# Fitting a helix against a metalloregulation DNA-binding stress protein

A histidine sits on a helix of the target, a metalloregulation DNA-binding stress protein, offering a ring that a binder can both lean against and hydrogen-bond to. Here a 65-residue minibinder meets that histidine and its surroundings with its third helix.

Target sequence: MAKKLDPKQKRAAVERRKRPLATPTDLAQAATRDISAALNQLLADVFALYLKTKNFHWHVSGPHFRDYHLMLDEQGDELFAMTDALAERVRKIGGTTLRSIGHIARMQRVLDNDADYVQPLDMLAELRDDNKALAAALREAHDITDEYHDIASSSLIENWIDETEKRTWFLFEASRQADSTGH

Starting binder: QETIEELREILRELERQMRELRRNSNSPAGRARRRRQYGDAAAEAEMAVLELQYRRAAKKLKKLL

Here is the predicted structure of the unmutated complex.
């Protein structure tokens, strides 16, 4: 009358039903859990920053229009490219990622700007501050990937920190008021 | 560097957010959504972030106490 599966077999069957998208990995389950959570938080932030950067790219005006329009387009392209790499890294380590605009909206920490008009220099200053905050968030995620020895995730984050700090630098320089002497 | 009081406030806010997320998941709309979608991946992803943030903030606070 032994109709029960042994406990290991029963647990394995339950695990397969619960995790059909879990890519095989040598990382521990706790590493996958925590790294996926960190990268998914970044993904929500990066999508939100991408959209705001495009919003300002579409709406920027004034005598420096071409410079700002082209710079913001380029920064938007960089941010959009990060989204695929973030999402795919989550899948490569055995996690799942965000699925919708609604997911992004609930998780994003970057604030939206729906104002009717934003002055060009205010656009740049806001994005400068957002990119600075994103660099800090990337450092927090790097601490997590480092603790678990997820070398590939750490390497991606290191490159993204440098790119993000470059965006911050360009926005800082472009957002400064010129003095009347040109110094 | 967060202070002890800042970390305590962070933990209280994270606890509030986790309670709200559980409440929304158990509401009539939340139960209907779980049935339609064979679970609620969005709520699970949000909870995973909150739990990670809670564990890390709690670890920092323990080091200061």
């Amino acid at each position: 009358m032994a109709k029960k599966l042994d406990p290991k077999q029963k647990r394995a069957a339950v695990e397969r039903r619960k995790r059909p998208l879990a890519t095989p990995t040598d990382l521990a389950q706790a590493a996958t859990r925590d790294i996926s959570a960190a990268l998914n938080q970044l993904l929500a932030d990066v999508f939100a920053l991408y959209l705001k950067t495009k919003n300002f790219h579409w709406h920027v005006s004034g005598p420096h229009f071409r410079d700002y329009h082209l710079m913001l387009d380029e920064q938007g392209d960089e941010l959009f490219a990060m989204t695929d790499a973030l999402a795919e890294r989550v899948r490569k380590i055995g996690g799942t990622t965000l699925r919708s605009i609604g997911h992004i909206a609930r998780m994003q920490r970057v604030l939206d700007n729906d104002a009717d008009y934003v002055q060009p220099l205010d656009m740049l200053a806001e994005l400068r501050d957002d990119n600075k905050a994103l660099a800090a968030a990337l450092r927090e995620a790097h601490d997590i990937t480092d603790e678990y020895h997820d070398i590939a995730s750490s390497s991606l984050i290191e490159n993204w920190i440098d790119e993000t700090e470059k965006r911050t630098w360009f926005l800082f320089e472009a957002s400064r008021q010129a003095d009347s002497t040109g110094h | 560097q967060e202070t002890i009081e800042e970390l305590r406030e962070i933990l209280r806010e994270l606890e509030r957010q986790m309670r709200e997320l559980r409440r929304n998941s158990n509401s009539p709309a939340g139960r209907a959504r779980r049935r339609r979608q064979y679970g609620d991946a969005a709520a699970e992803a949000e909870m995973a972030v909150l739990e990670l943030q809670y564990r890390r903030a709690a670890k920092k606070l323990k080091k200061l106490l």

All structures and outcomes here are computed rather than measured, so real binding may differ.

At the start, binder Ala42 and Glu46 lie by target His103, Arg106 and Met107. Farther along, binder Val49 and Leu52 rest on the target, and Arg55 and Arg56 pair with acidic residues. Each step applies one or more swaps to the baseline, the best design so far. Swapped residues always belong to the binder.

## The surface around target His103

Step 1. What happens with isoleucine in place of Ala45, which only grazes target Met107?

Prediction: Computed binding goes up sharply, and this becomes the baseline. Ile45 nestles against target Asn40, Thr97, His103 and Met107, probably filling space that alanine leaves empty. Nearby, binder Glu46 trades its packing against target Arg106 for contact and a hydrogen bond with His103, and binder Gln53 gains a hydrogen bond to target Gln41.

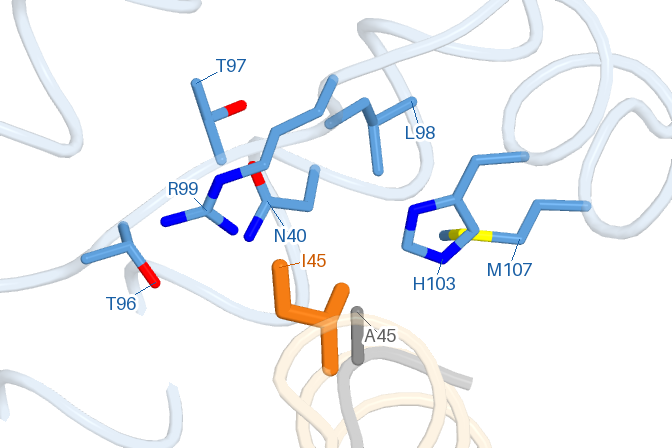
Isoleucine (orange) in place of Ala45 (gray), with target residues in blue, including Asn40, Thr97, His103 and Met107. Throughout, dashed lines are the polar contacts of just the one model drawn; a bond that most other predictions lack is treated as absent in the text.

Step 2. Binder Ala42 touches target His103 and makes a backbone hydrogen bond to it, while binder Arg55 forms a salt bridge with target Asp34, near the like-charged Arg33. What about tyrosine in place of Ala42 and glycine in place of Arg55?

Prediction: The design is expected to bind far worse, so the baseline stays. Tyr42 touches target His103 and hydrogen-bonds to Arg106, but the backbone bond is gone and Gly55 holds nothing. The lost salt bridge, glycine's tendency to loosen helices and tyrosine's bulk could all contribute.

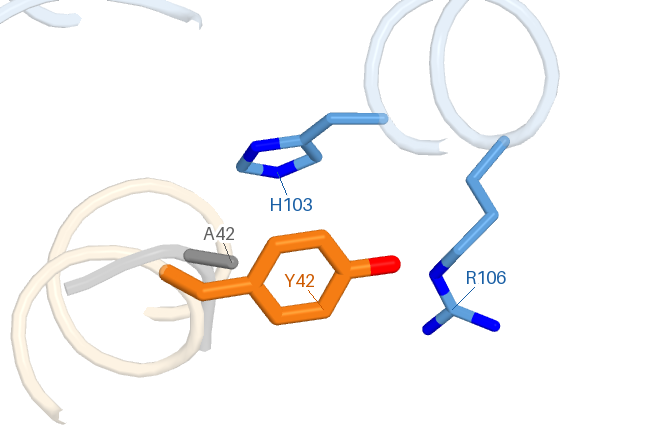
Tyrosine in place of Ala42, beside target His103 and Arg106.

Step 3. Binder Glu46 hydrogen-bonds to target His103, touches Met107 and pairs with Arg106. How does histidine fare in its place, together with lysine in place of Arg55, the partner of target Asp34?

Prediction: Computed binding goes down, and neither swap is kept. Lys55 preserves the salt bridge, whereas His46 retains only target Met107. The polar contacts lost at position 46 are a plausible cause, despite new packing by binder Tyr38 and Ile45.

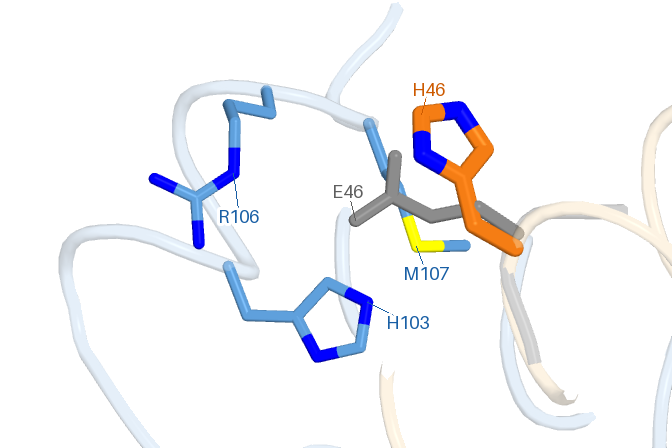
Histidine in place of Glu46, with target His103, Arg106 and Met107.

Step 4. What follows from glycine in place of Gln37, a loop residue without a lasting target contact, and glutamate in place of Ala42, which lies against target His103?

Prediction: The pair is predicted to bind better and joins the baseline. Glu42 stays against target His103 and adds a salt bridge to Arg106, while Gly37 remains unengaged. The charge pairing is the likelier explanation, though a more flexible loop may also matter.

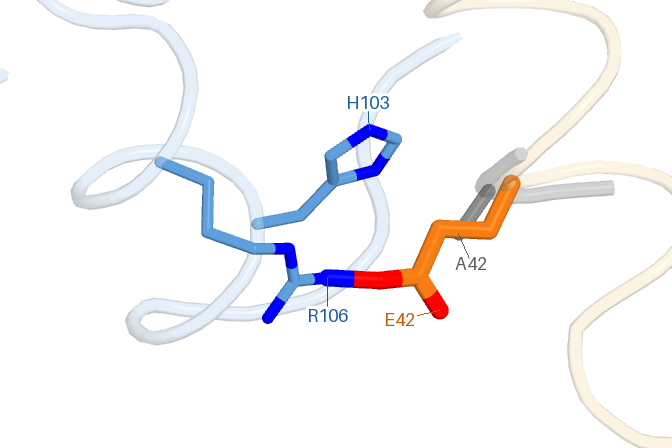
Glutamate in place of Ala42, beside target His103 and Arg106.

## The middle of the binding helix

Step 5. Binder Ala48 brushes target Arg33 and Ala37, binder Val49 rests on target Ala37 and Gln41, and binder Leu52 covers target Asp34, Ala37, Ala38 and Ile144. What comes of valine in place of Ala48, glutamate in place of Val49 and asparagine in place of Leu52?

Prediction: Computed binding drops steeply, and the baseline stands. The binder can no longer be placed reliably, so its contacts are unknown. Polar side chains probably suit this patch poorly, since they must shed water to lie against alanines and an isoleucine.

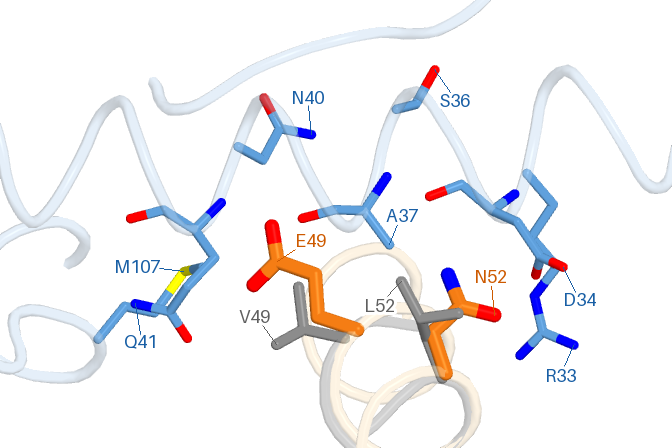
Asparagine in place of Leu52 and glutamate in place of Val49, overlaid on the baseline's pose near target Asp34, Ala37 and Gln41.

Step 6. Binder Ile45 and Glu46 both engage target His103 and its neighbors, and binder Glu51 pairs with target Arg33. What about serine in place of Ile45, threonine in place of Glu46 and tryptophan in place of Glu51?

Prediction: This variant is modelled to bind much worse and is set aside. Its position on the target is too uncertain to read contacts from. Losing isoleucine's nonpolar bulk would fit step 1, but the other swaps also remove salt-bridging side chains.

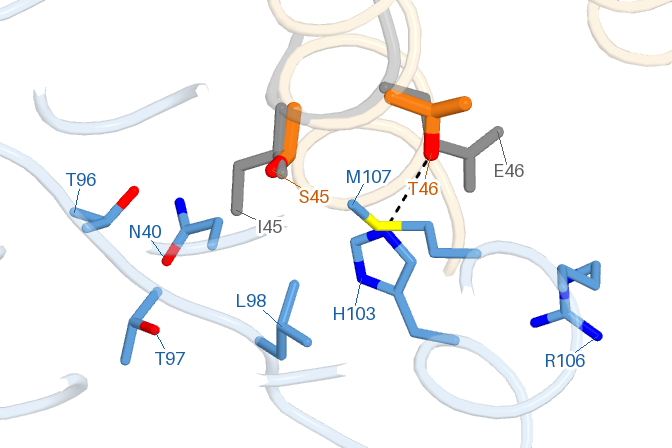
Serine in place of Ile45 and threonine in place of Glu46, with target Asn40, Thr97, His103 and Arg106.

## The approach to the binding helix and its first turns

Step 7. Binder Tyr38 sits in the loop and has no persistent target partner. What does phenylalanine do in its place?

Prediction: Computed binding is about the same, and tyrosine stays. Phe38 finds no partner either, suggesting that the hydroxyl matters little to the interface.

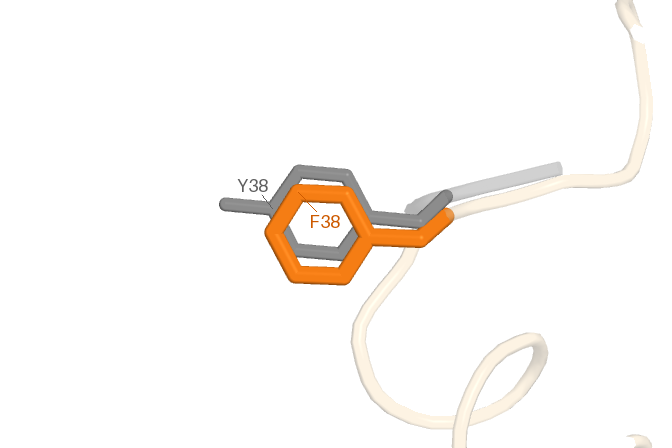
Phenylalanine in place of Tyr38, with no target residue close enough to draw.

Step 8. What about asparagine in place of Arg36, a second-helix residue that makes no regular contact with the target?

Prediction: There is little change in computed binding, so the baseline holds. Asn36 is also unengaged, which probably explains why losing the charge has so little effect.

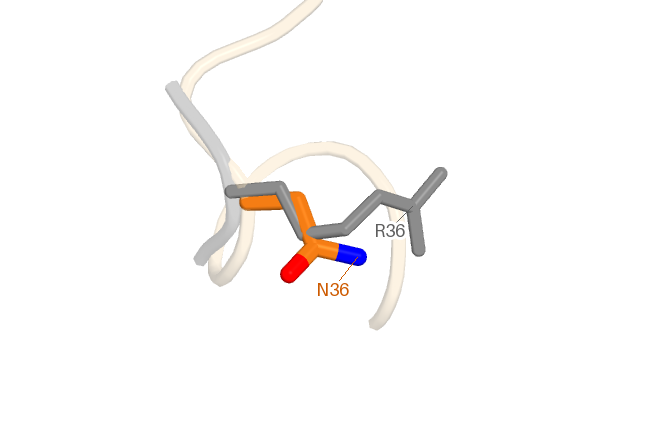
Asparagine in place of Arg36, with no target residue in drawing range.

Step 9. Suppose asparagine in place of Arg36 comes with leucine in place of Ala43 and serine in place of Glu46. Of the old residues, only Glu46 engages the target, at His103, Arg106 and Met107. How does the combination fare?

Prediction: Computed binding goes up, and all three swaps enter the baseline. Ser46 keeps just the hydrogen bond to target His103, while Asn36 and Leu43 have no stable partners. Binder Glu44 gains a salt bridge to target Arg19, and binder Ile45 loses touch with target Met107. Serine may suffice because binder Glu42 already pairs with target Arg106, but its effect cannot be separated from the others.

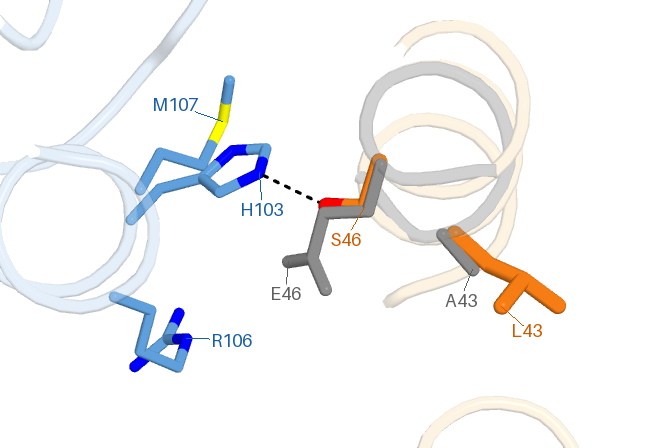
Serine in place of Glu46 and leucine in place of Ala43, with target His103, Arg106 and Met107.

## The central contacts and their surroundings

Step 10. What happens with alanine in place of Val49, which now lies against target Ala37, Gln41 and Met107?

Prediction: The design is expected to bind worse, so valine remains. Ala49 only skims those residues and seems too small for the space. Binder Ile45 regains target Met107, but binder Glu44 loses its bridge to target Arg19.

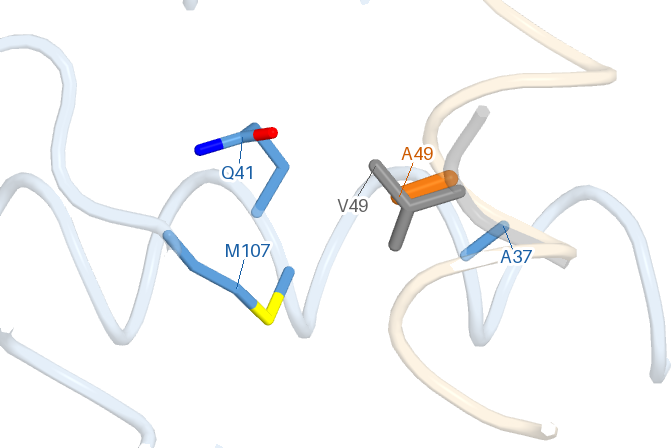
Alanine in place of Val49, facing target Ala37, Gln41 and Met107.

Step 11. Binder Glu44 pairs with Arg19 on a target loop. What does the shorter aspartate do in its place?

Prediction: Computed binding hardly moves, and the baseline keeps glutamate. Asp44 makes no lasting contact, so this salt bridge appears dispensable, as charge pairs exposed to water often are.

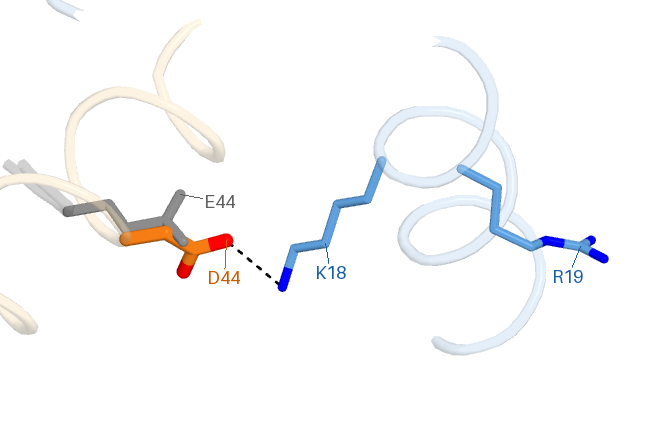
Aspartate in place of Glu44, near target Lys18 and Arg19.

Step 12. What about tryptophan in place of Ile45, which sits among target Asn40, Thr97 and His103?

Prediction: Computed binding goes down a long way, and isoleucine stays. Trp45 keeps those neighbors, adds target Leu98 and Met107, and hydrogen-bonds to target Asn40 and the backbone of Thr96. These extra contacts do not explain the loss. Perhaps the large, rigid ring fits only with strain.

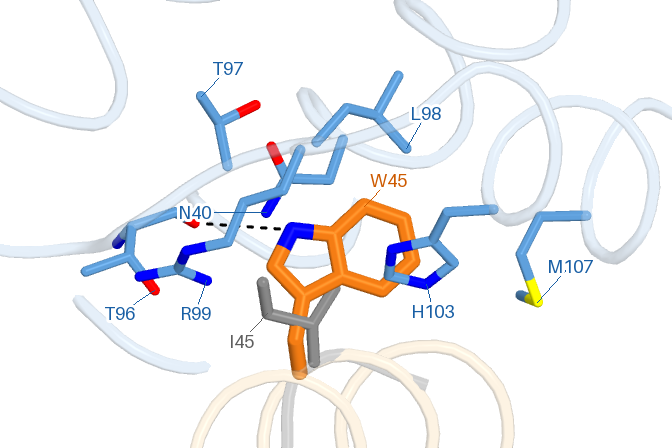
Tryptophan in place of Ile45, among target Asn40, Thr96, Thr97, Leu98, His103 and Met107.

Step 13. Binder Ala32, on the second helix, has no consistent target contact. How does glutamate fare in its place?

Prediction: The variant is predicted to bind about as well and is not carried forward. Glu32 also lacks a partner, so the target probably feels little of its charge.

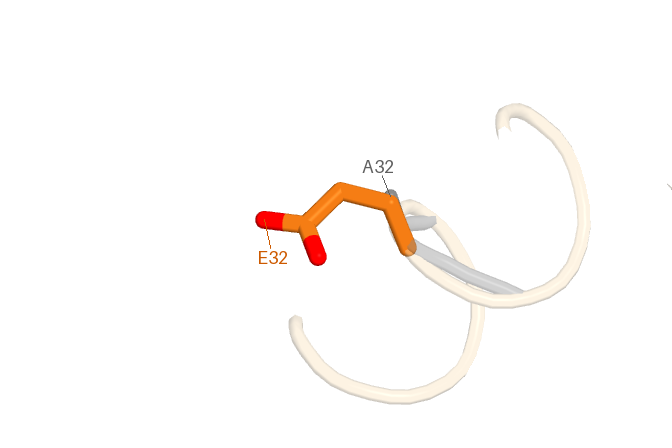
Glutamate in place of Ala32, with no target residue near enough to show.

## The two ends of the binding helix

Step 14. Binder Arg56 leans on target Ile144 and pairs with Glu147, while binder Lys60 pairs with target Glu140. What follows from lysine in place of Arg56 and histidine in place of Lys60?

Prediction: Computed binding goes down, leaving the baseline as it is. Lys56 takes over target Glu140 but gives up Ile144 and Glu147, and His60 has no partner. Histidine is mostly uncharged at neutral pH, so the pair probably matches this acidic patch less well.

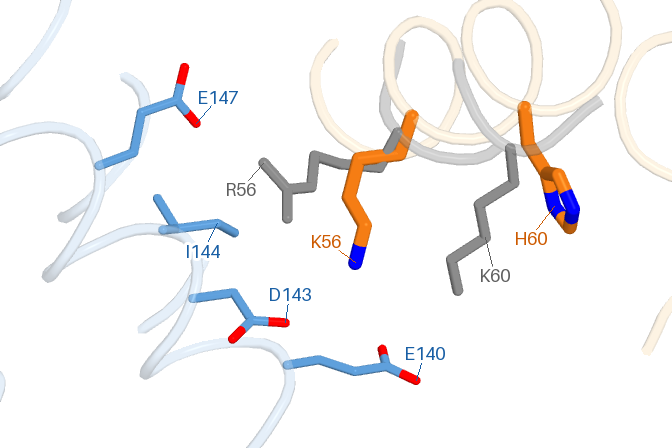
Lysine in place of Arg56 and histidine in place of Lys60, with target Glu140, Ile144 and Glu147.

Step 15. Binder Glu42 engages target His103 and Arg106, binder Leu52 covers the patch around target Ala38, and binder Lys59 just reaches target Glu147. What about alanine in place of Glu42, methionine in place of Leu52 and tyrosine in place of Lys59?

Prediction: The trio is modelled to bind far worse and is dropped. Ala42 loses the salt bridge and only brushes target His103, Met52 keeps leucine's neighbors, and Tyr59 holds nothing. The missing charge pair would fit step 4, though methionine's flexibility or the tyrosine may add to the cost.

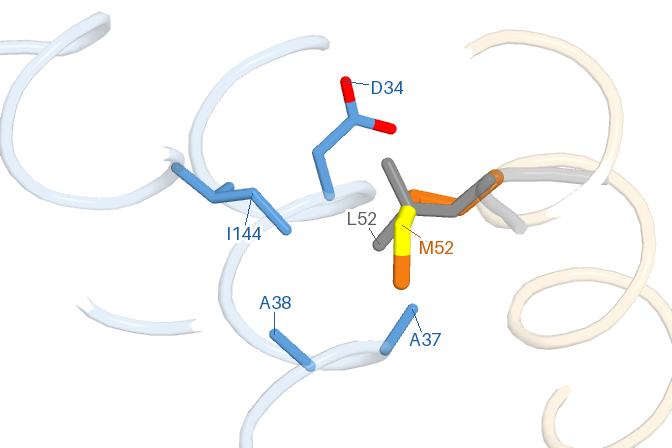
Methionine in place of Leu52, against target Asp34, Ala37, Ala38 and Ile144.

Step 16. What happens with lysine in place of Glu42, the partner of target Arg106, and methionine in place of Ile45, which touches target Asn40, Thr97 and His103?

Prediction: Computed binding falls sharply, and neither swap is kept. Lys42 still touches target His103 but brings a positive charge close to Arg106. Met45 keeps isoleucine's neighbors and adds target Leu98, while binder Glu44 loses its bridge. Repulsion is a likely contributor, and methionine may fit less snugly than branched isoleucine.

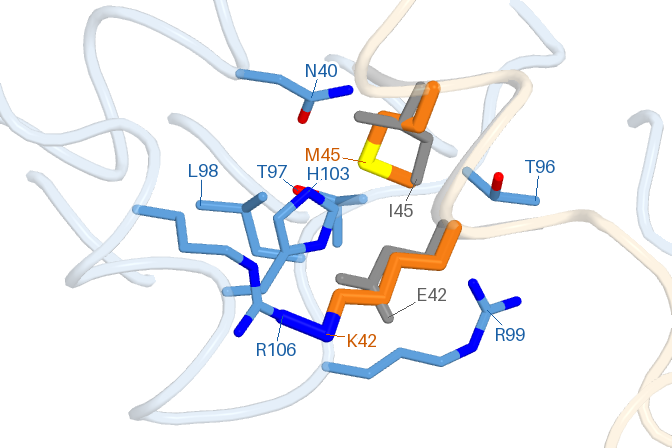
Methionine in place of Ile45 and lysine in place of Glu42, with target Asn40, Thr97, His103 and Arg106.

Step 17. Binder Ser46 hydrogen-bonds to target His103, and binder Lys60 pairs with target Glu140. What comes of leucine in place of Ser46 and histidine in place of Lys60?

Prediction: The design is expected to bind much worse, so the baseline stays. Leu46 touches target Met107, but both polar links vanish. Binder Ile45 also loses target His103, and binder Val49 loses target Gln41 and Met107, suggesting that the helix sits less closely. Either swap could contribute.

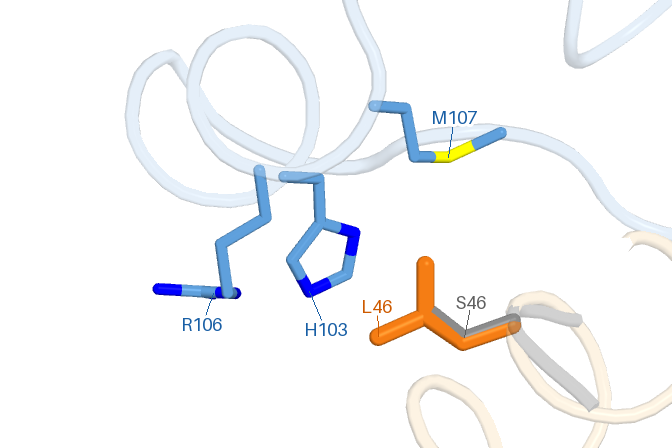
Leucine in place of Ser46, with target His103, Arg106 and Met107.

## The whole interface

The best design overall comes from step 9. It carries Asn36, Gly37, Glu42, Leu43, Ile45 and Ser46, and is predicted to bind far better than the start, with a confidently modelled interface.

Final binder: QETIEELREILRELERQMRELRRNSNSPAGRARRRNGYGDAELEISMAVLELQYRRAAKKLKKLL

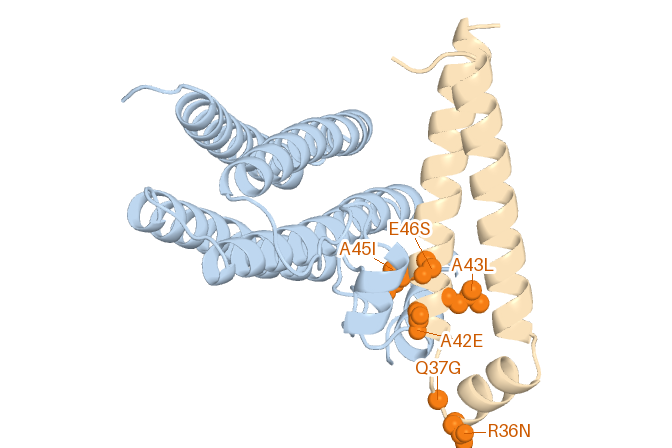
The final complex, with the target pale blue, the binder pale orange and side chains that differ from the start as orange spheres.

The predictions favor a helix with medium-sized nonpolar side chains along its middle. The clearest evidence is for isoleucine at binder position 45, among target Asn40, Thr97 and His103, and valine at 49, over target Ala37, Gln41 and Met107. Binder Leu52 extends this strip to target Ala38 and Ile144.

Around the strip they favor matched polar partners, though this evidence comes from combined swaps. At one end, glutamate at binder position 42 meets target Arg106, and a hydrogen-bonding residue such as serine at 46 meets target His103. At the other, positively charged side chains at 55, 56 and 60 meet target Asp34, Glu147 and Glu140, respectively. The single swaps at binder positions 32, 36, 38 and 44 make little computed difference.

The predictions argue against shrinking positions 45 or 49, and against tryptophan at 45 despite its added contacts. More tentatively, they favor avoiding polar residues at 49 and 52, a positive charge at 42, a side chain at 46 that gives up the hydrogen bond to target His103, and the loss of positive charge opposite the target's acidic residues.